A surface that mixes charged side chains with exposed nonpolar ones sets a binder two chemical tasks: to cover the greasy groups, and to compensate the polar groups for the water they lose. The site considered here, on a bacterial HIT family protein, is such a surface, and the binder is an antibody Fv. All structures are predicted, and every judgment of binding is computed from them rather than measured.

The target sequence is MNDFYCEQVIPGKVKVEIIFETDEVMAFYHTDPFWEKHVVIISKAHIDSLSSYPNTAKLNFDFFEAIRLVTKMFEENYGGCRISSNIGSYQSSKHLHWYVHYGARLRAENGERIKM

The starting antibody is VH: QVQLVQSGAEVKKPGASVKVSCKASGYTFTDYQAHWVRQAPGQGLEWMGTIFIKNGATNYAQKFQGRVSMTRDTSTSTVYMELSSLRYEDTAVYYCARYRFTIRRRRKGFSLTLDNYWGQGTLVTVSS VL: QSVLTQPASVSGSPGQSITISCTGTSSEVVSLGDVSWYQQHPGKAPKLMIYEVSNRPSGVSSRFSGSKSGNTASLTISGLQAEDEADYYCFSLVSPNLYVFGGGTKLTVL

A model of the two together, with the target as the first chain:
Amino acid sequence: MNDFYCEQVIPGKVKVEIIFETDEVMAFYHTDPFWEKHVVIISKAHIDSLSSYPNTAKLNFDFFEAIRLVTKMFEENYGGCRISSNIGSYQSSKHLHWYVHYGARLRAENGERIKM
Amino acid sequence: QVQLVQSGAEVKKPGASVKVSCKASGYTFTDYQAHWVRQAPGQGLEWMGTIFIKNGATNYAQKFQGRVSMTRDTSTSTVYMELSSLRYEDTAVYYCARYRFTIRRRRKGFSLTLDNYWGQGTLVTVSS
Amino acid sequence: QSVLTQPASVSGSPGQSITISCTGTSSEVVSLGDVSWYQQHPGKAPKLMIYEVSNRPSGVSSRFSGSKSGNTASLTISGLQAEDEADYYCFSLVSPNLYVFGGGTKLTVL
Repeated sequence: MNDFYCEQVIPGKVKVEIIFETDEVMAFYHTDPFWEKHVVIISKAHIDSLSSYPNTAKLNFDFFEAIRLVTKMFEENYGGCRISSNIGSYQSSKHLHWYVHYGARLRAENGERIKM
Repeated sequence: QVQLVQSGAEVKKPGASVKVSCKASGYTFTDYQAHWVRQAPGQGLEWMGTIFIKNGATNYAQKFQGRVSMTRDTSTSTVYMELSSLRYEDTAVYYCARYRFTIRRRRKGFSLTLDNYWGQGTLVTVSS
Repeated sequence: QSVLTQPASVSGSPGQSITISCTGTSSEVVSLGDVSWYQQHPGKAPKLMIYEVSNRPSGVSSRFSGSKSGNTASLTISGLQAEDEADYYCFSLVSPNLYVFGGGTKLTVL
């Protein structure tokens, strides 16, 4: 199973700057961002992607609370943001996530830095 | 400890321009808005506009469209407000204010907090 | 004239509670949003007392509270003290990327 978040981030093997956390979800700044400003919001439990999302009230509330706070912060500090989630073949790690992001794209989808 | 230090008082003639500076110290980041607000003698606060420091995008009150220009220099942590075609009624104290939201841990979870700081004000007097 | 209407003045005695209103001229002006309240003593820069309708910054007394109902935001000061005598301004987004201060309210403590 290819799950960087379960194997490295959640156990603390890779250090991240956490900005929101509950028993169900975690939000942190991406360590190698795809955009100038890039926050990742993940489930703490292993869930493959949004397409396999469980219907639980606690997870729903915690995800949307994280999304609400992070998107408000981006809007106030940068004027706006985009939110996305990769599903299936677009995922490099099989773990449910949301990206909240602003600014110029810094890396191609294959992970290579975009020449400036 | 964040400080916003504005340039000194200015006396200008009608028709001239003025450029007020506002230098931030204590922190080195670009993730905020700067607002410019003025107050004529004996009057209330009047919002002039805002600038997003990260990308330089601006929004101006309609009253000042065409006469105001807000800029920033990230290398010196300084924002500027320039007001042109000055009139007597532009006599006012001009304030810069920093607005930055952060998500912070509280005793029971996380919440948005606003870091709001104001400069000391710059008196601009327009007289002939 | 501001599109956010505040009473020109309010007064109260020490220990009383007072409320300062801020009303938009239409529901599109103050219908939803992040109303802030500022206190200003003579000769000083404004000080933020309330942001996002009801949140207090660190260091602001719990005697200050904010609320919003419909097209009206309110600042309430309980346990009025002499140092509360100042001008008070509401501040709100009134359309995309456009902010306005209310006309201001002079609070006198008798």

Numbering runs sequentially along each chain. Antibody residues are marked heavy or light, and unmarked residues belong to the target. Each mutant is compared with the parent sequence, the best design up to that point.

The first mutant changes heavy phenylalanine 110 to tyrosine in CDR-H3, where the ring rests against Ile19, Phe20 and Glu21. The predicted effect on binding is favorable, and this becomes the parent sequence. Tyrosine keeps that packing and hydrogen-bonds to the Glu21 backbone, suggesting that its hydroxyl finds a polar partner at the edge of a nonpolar patch.

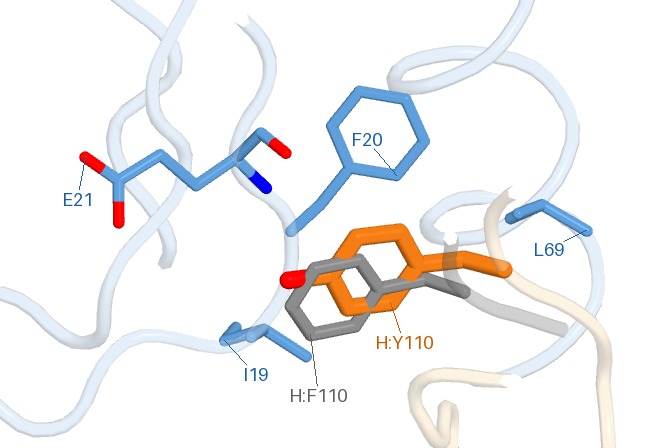
Heavy phenylalanine 110 to tyrosine beside Ile19, Phe20 and Glu21, with the old side chain gray, the new one orange and target residues blue. Throughout, dashed lines are the polar contacts of just the one model drawn; the text counts only contacts that most of the models share.

Heavy arginine 100 to phenylalanine replaces a CDR-H3 residue that only grazes Asn77. For predicted binding, the substitution is inconsequential and is not kept. The ring lies against Asn77 and heavy Lys54 gains a salt bridge with Glu36, but light Glu52 now lies near Glu76, a repulsion that may offset these gains.

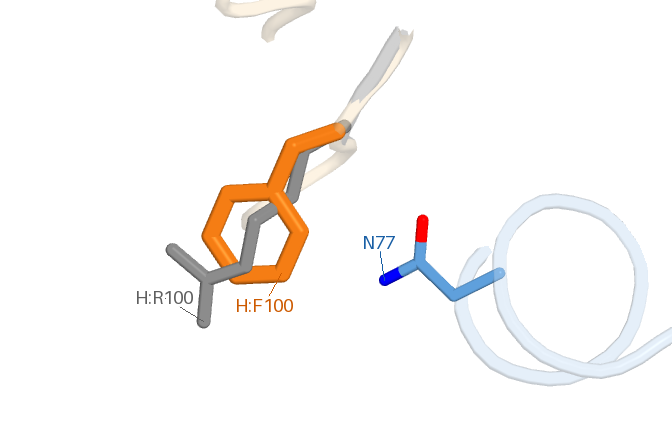
Heavy arginine 100 to phenylalanine, with Asn77.

Heavy asparagine 55 to glutamine lengthens a CDR-H2 side chain that hydrogen-bonds to Tyr102. The modelled result is parity with the parent sequence, which stands. Glutamine keeps the bond, leans on Tyr102 and reaches the Tyr78 backbone, while heavy Lys54 trades proximity to Lys37 for a salt bridge with Glu36. Either amide apparently serves.

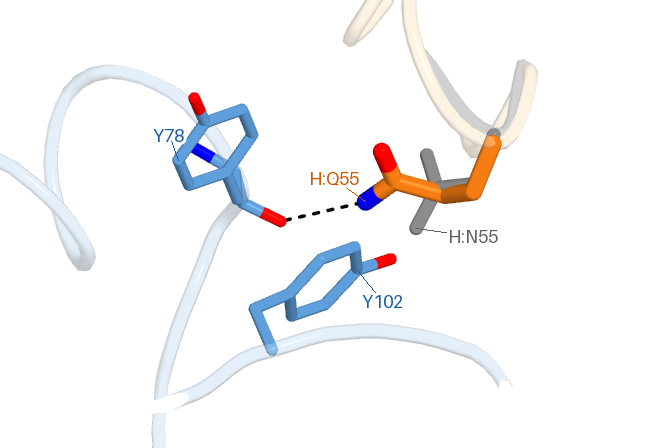
Heavy asparagine 55 to glutamine, with Tyr78 and Tyr102.

The next mutant combines heavy lysine 54 to leucine with heavy phenylalanine 101 to tryptophan. The lysine touches Tyr78 but sits near the like-charged Lys37; the phenylalanine lies on Glu76, its backbone bonded to Asn77. Predicted binding is improved, and both are carried forward. Leucine nestles against Lys37, Tyr78 and Tyr102, tryptophan preserves the old contacts, and heavy Thr30 gains a hydrogen bond to Lys37. Relieved repulsion and added nonpolar surface plausibly outweigh the loss of heavy Tyr110's contact with Ile19 and light Asp34's salt bridge with Lys72, although neither substitution can be credited alone.

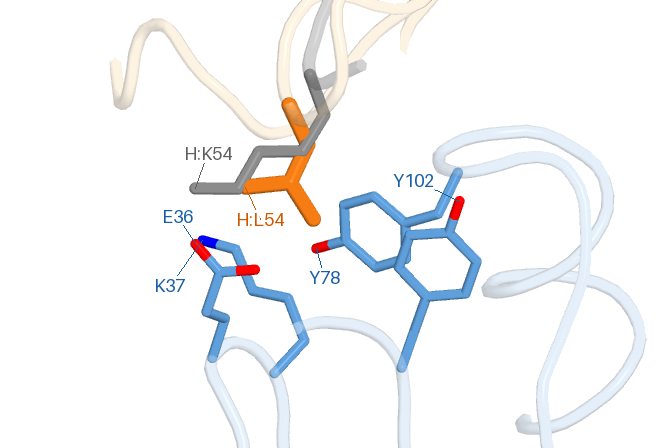
Heavy lysine 54 to leucine, with Glu36, Lys37, Tyr78 and Tyr102.

Heavy serine 111 to glycine removes a CDR-H3 side chain that scarcely meets Leu69. The computed verdict is steady binding, and serine stays. Glycine is equally remote, so the side chain probably contributes little.

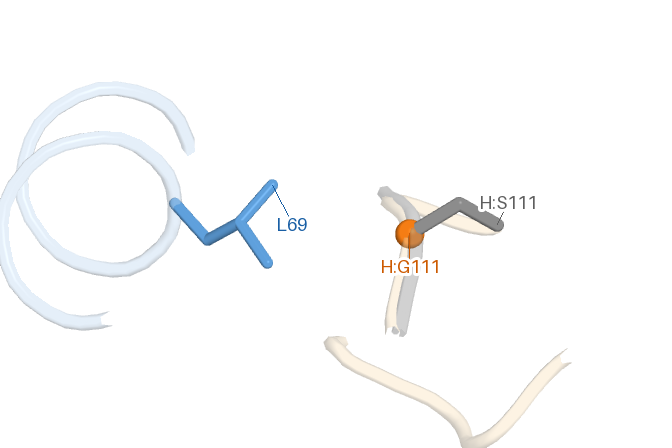
Heavy serine 111 to glycine, with Leu69.

Heavy tyrosine 32 to phenylalanine alters a CDR-H1 residue in slight contact with Asn77. The expected effect on binding is neutral, leaving the parent sequence unchanged. The contact remains marginal, and the hydroxyl seems dispensable.

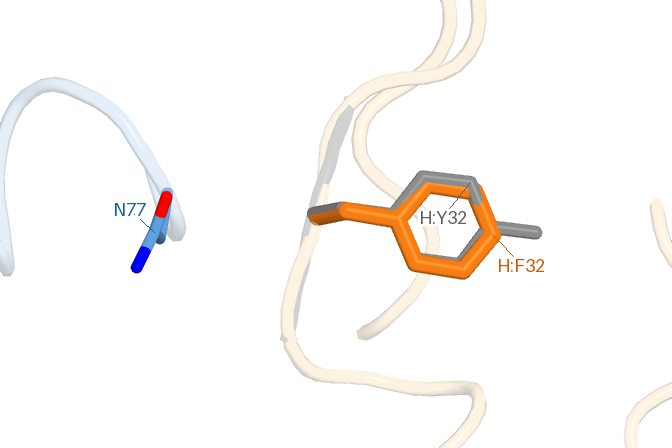
Heavy tyrosine 32 to phenylalanine, with Asn77.

Heavy aspartate 31 to leucine is paired with heavy leucine 112 to proline. The aspartate forms a salt bridge with Lys37 and both hydrogen-bonds to and rests on Tyr78; the leucine covers Lys72 and Met73. For predicted binding, the pair is severely harmful and is discarded. Heavy Leu31 makes no stable contact, heavy Thr30 releases Lys37, and proline touches Leu69 instead. Light Asp34 regains Lys72, but this seemingly cannot compensate for disruption at both positions.

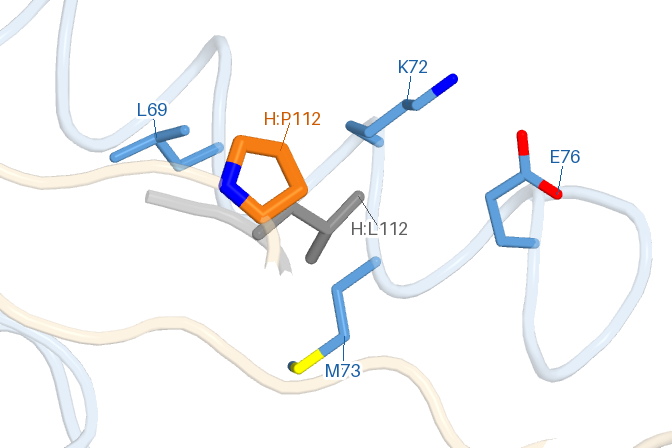
Heavy leucine 112 to proline, with Leu69, Lys72, Met73 and Glu76.

Another mutant takes heavy aspartate 31 to serine and heavy tryptophan 101 to serine, replacing a partner of Lys37 and Tyr78 and the ring over Glu76. The modelled result is a loss relative to the parent sequence, which is retained. Heavy Ser101 touches Met73 and Glu76 and keeps the backbone bond to Asn77, and light Asp34 again pairs with Lys72. Heavy Ser31, however, has no lasting contact, heavy Thr30 loses Lys37 and heavy Leu54 leaves Tyr78. The missing carboxylate is a likely cause, though the smaller side chain at heavy 101 may contribute.

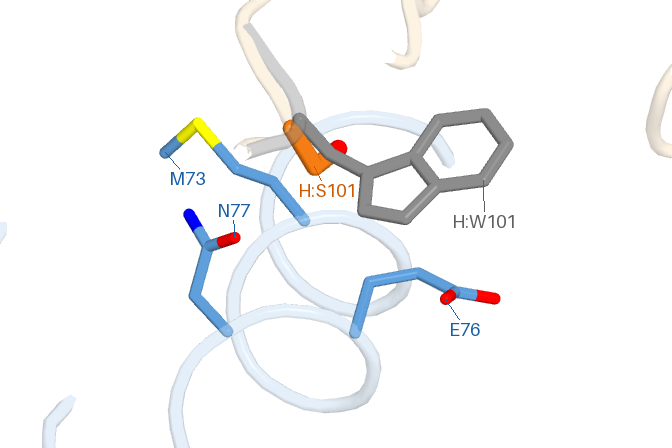
Heavy tryptophan 101 to serine, with Met73, Glu76 and Asn77.

Heavy tyrosine 99 to phenylalanine, at a residue brushing Asn77, accompanies heavy leucine 112 to lysine, over Lys72 and Met73. Predicted binding is greatly impaired, and neither is kept. The phenylalanine makes no stable contact, and heavy Asp31 and heavy Leu54 stop packing against Tyr78. The lysine bridges to Glu76 but gives up the nonpolar contacts and brings its charge near Lys72. Both mutants lacking heavy Leu112 fare very poorly, which implicates that residue without isolating it.

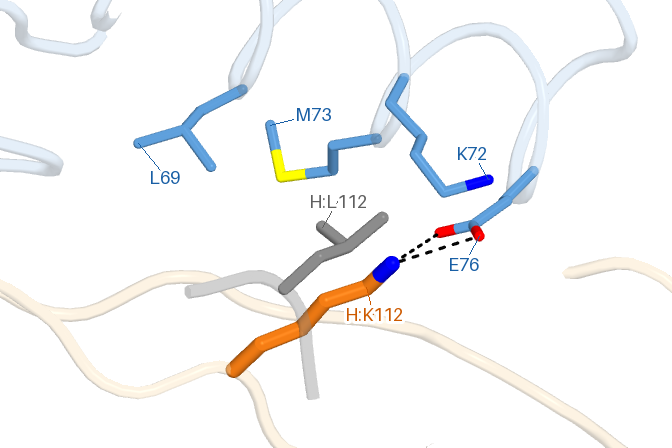
Heavy leucine 112 to lysine, with Leu69, Lys72, Met73 and Glu76.

Heavy tryptophan 101 to phenylalanine and heavy tyrosine 110 to phenylalanine restore the original rings, replacing residues that lie on Glu76 and Phe20, respectively. The computed verdict is worsened binding, so the parent sequence stands. Contacts at heavy 101 are unchanged, while heavy Phe110 touches Ile19, Phe20 and Glu21 but lacks the bond to the Glu21 backbone. This agrees with the first mutant, although tryptophan's greater area may also matter.

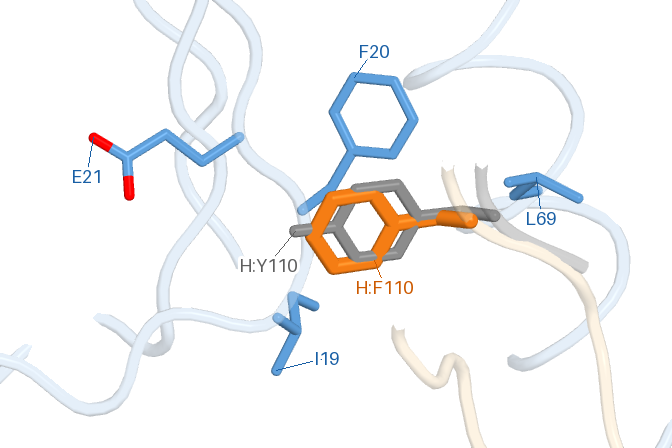
Heavy tyrosine 110 to phenylalanine, with Ile19, Phe20 and Glu21.

Heavy phenylalanine 52 to glutamate alters the CDR-H2 ring lying across Asn77, Tyr78 and Gly79. The predicted effect on binding is detrimental, and the ring stays. Glutamate only skims Asn77 and Tyr78, and heavy Asp31 no longer packs against Tyr78. A flexible, well-hydrated carboxylate is presumably a poor cover for this end of the helix.

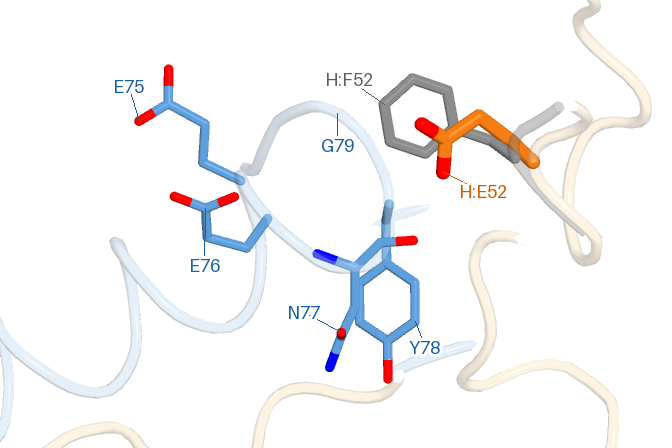
Heavy phenylalanine 52 to glutamate, with Asn77, Tyr78 and Gly79.

Heavy tryptophan 101 to valine, over Glu76, is combined with heavy isoleucine 103 to threonine, amid Ile19, Leu69, Val70 and Met73. For modelled binding, the pair is harmful and is dropped. Valine keeps the tryptophan's contacts and adds Met73, but threonine holds only Ile19, packing against it and bonding to its backbone. Despite new packing by neighboring residues, heavy Tyr110 loses its bond to Glu21 and packing around Tyr78 loosens. Poorer filling of the hydrophobic patch is a plausible, though not isolated, cause.

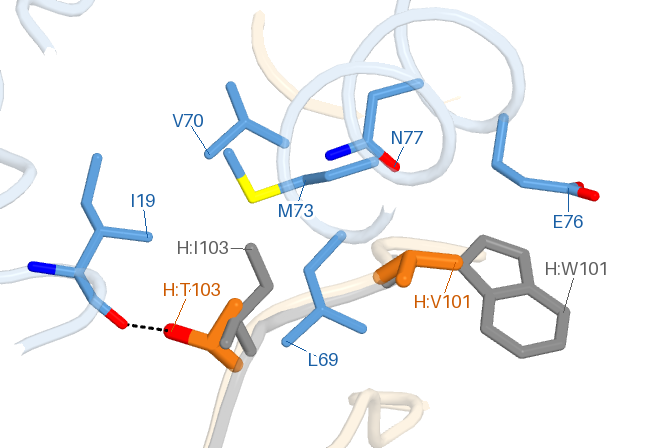
Heavy isoleucine 103 to threonine and heavy tryptophan 101 to valine, with Ile19, Leu69, Val70, Met73 and Glu76.

Heavy threonine 28 to arginine extends a CDR-H1 residue that hardly reaches Lys37. The computed result is parity with the parent sequence, which is kept. Arginine forms a salt bridge with Glu17, perhaps too exposed to water to add much.

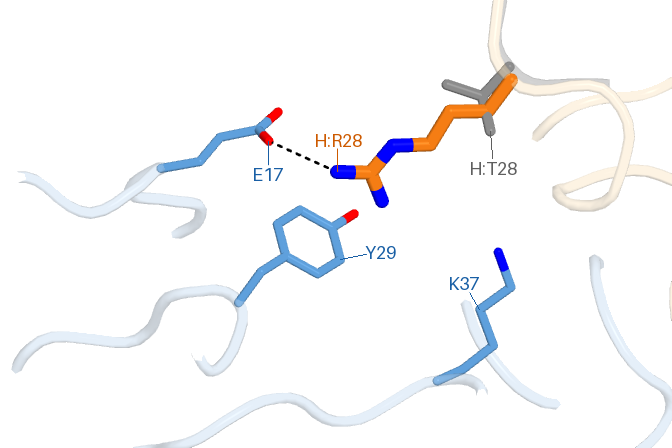
Heavy threonine 28 to arginine, with Glu17, Tyr29 and Lys37.

Heavy tyrosine 32 to alanine and heavy threonine 102 to valine change residues that lightly touch Asn77 and Met73, respectively. Predicted binding is improved, and this becomes the parent sequence. Alanine still only grazes Asn77 and valine has no stable target contact, so the contacts leave the gain unexplained.

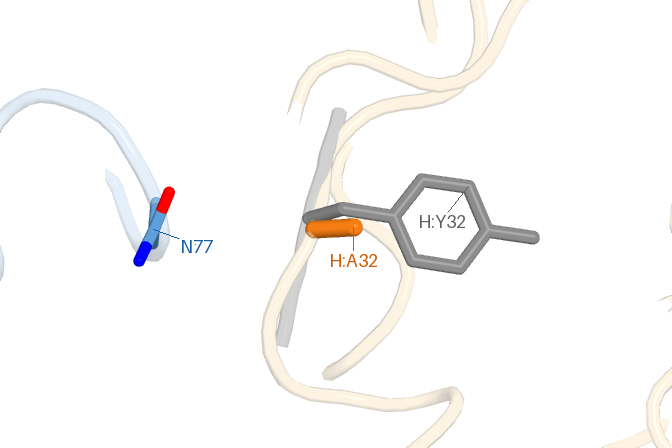
Heavy tyrosine 32 to alanine, with Asn77.

Heavy serine 111 to glycine, at the fringe of Leu69, is tested on this new background. The computed verdict is steady binding, and serine remains. Glycine hardly touches Leu69, and the separation of light Glu52 from Glu76 brings no evident benefit.

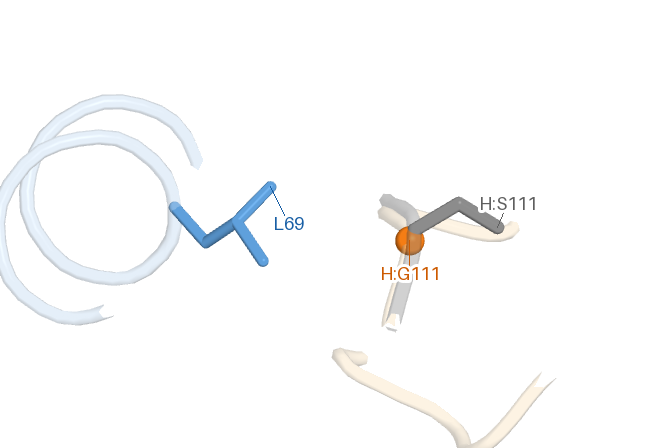
Heavy serine 111 to glycine, with Leu69.

The best design therefore carries heavy Ala32, Leu54, Trp101, Val102 and Tyr110. Its interface is confidently modelled, and it is predicted to bind far better than the starting antibody.

Its sequence is VH: QVQLVQSGAEVKKPGASVKVSCKASGYTFTDAQAHWVRQAPGQGLEWMGTIFILNGATNYAQKFQGRVSMTRDTSTSTVYMELSSLRYEDTAVYYCARYRWVIRRRRKGYSLTLDNYWGQGTLVTVSS VL: QSVLTQPASVSGSPGQSITISCTGTSSEVVSLGDVSWYQQHPGKAPKLMIYEVSNRPSGVSSRFSGSKSGNTASLTISGLQAEDEADYYCFSLVSPNLYVFGGGTKLTVL

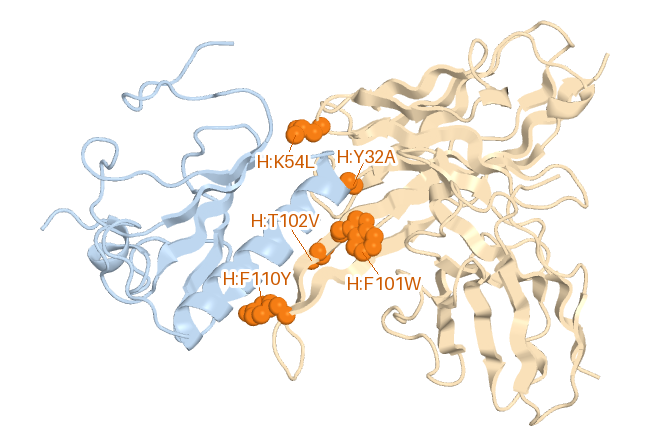
The final complex, with the target pale blue, the antibody pale orange and side chains that differ from the start as orange spheres.

The predictions favor nonpolar coverage bordered by well-placed polar groups. The clearest preferences, from single substitutions, are for tyrosine at heavy 110, bonded to the Glu21 backbone, and for an aromatic ring over a carboxylate at heavy 52. Combined substitutions suggest aliphatic side chains at heavy 103 and 112 for the patch around Met73, aspartate at heavy 31 for Lys37 and Tyr78, leucine at heavy 54, and tryptophan at heavy 101 over Glu76. Either amide at heavy 55 satisfies Tyr102. The models disfavor polar or charged replacements for the nonpolar anchors, proline at heavy 112 and removal of the heavy 31 carboxylate, and they give little reward for an extra salt bridge at the rim.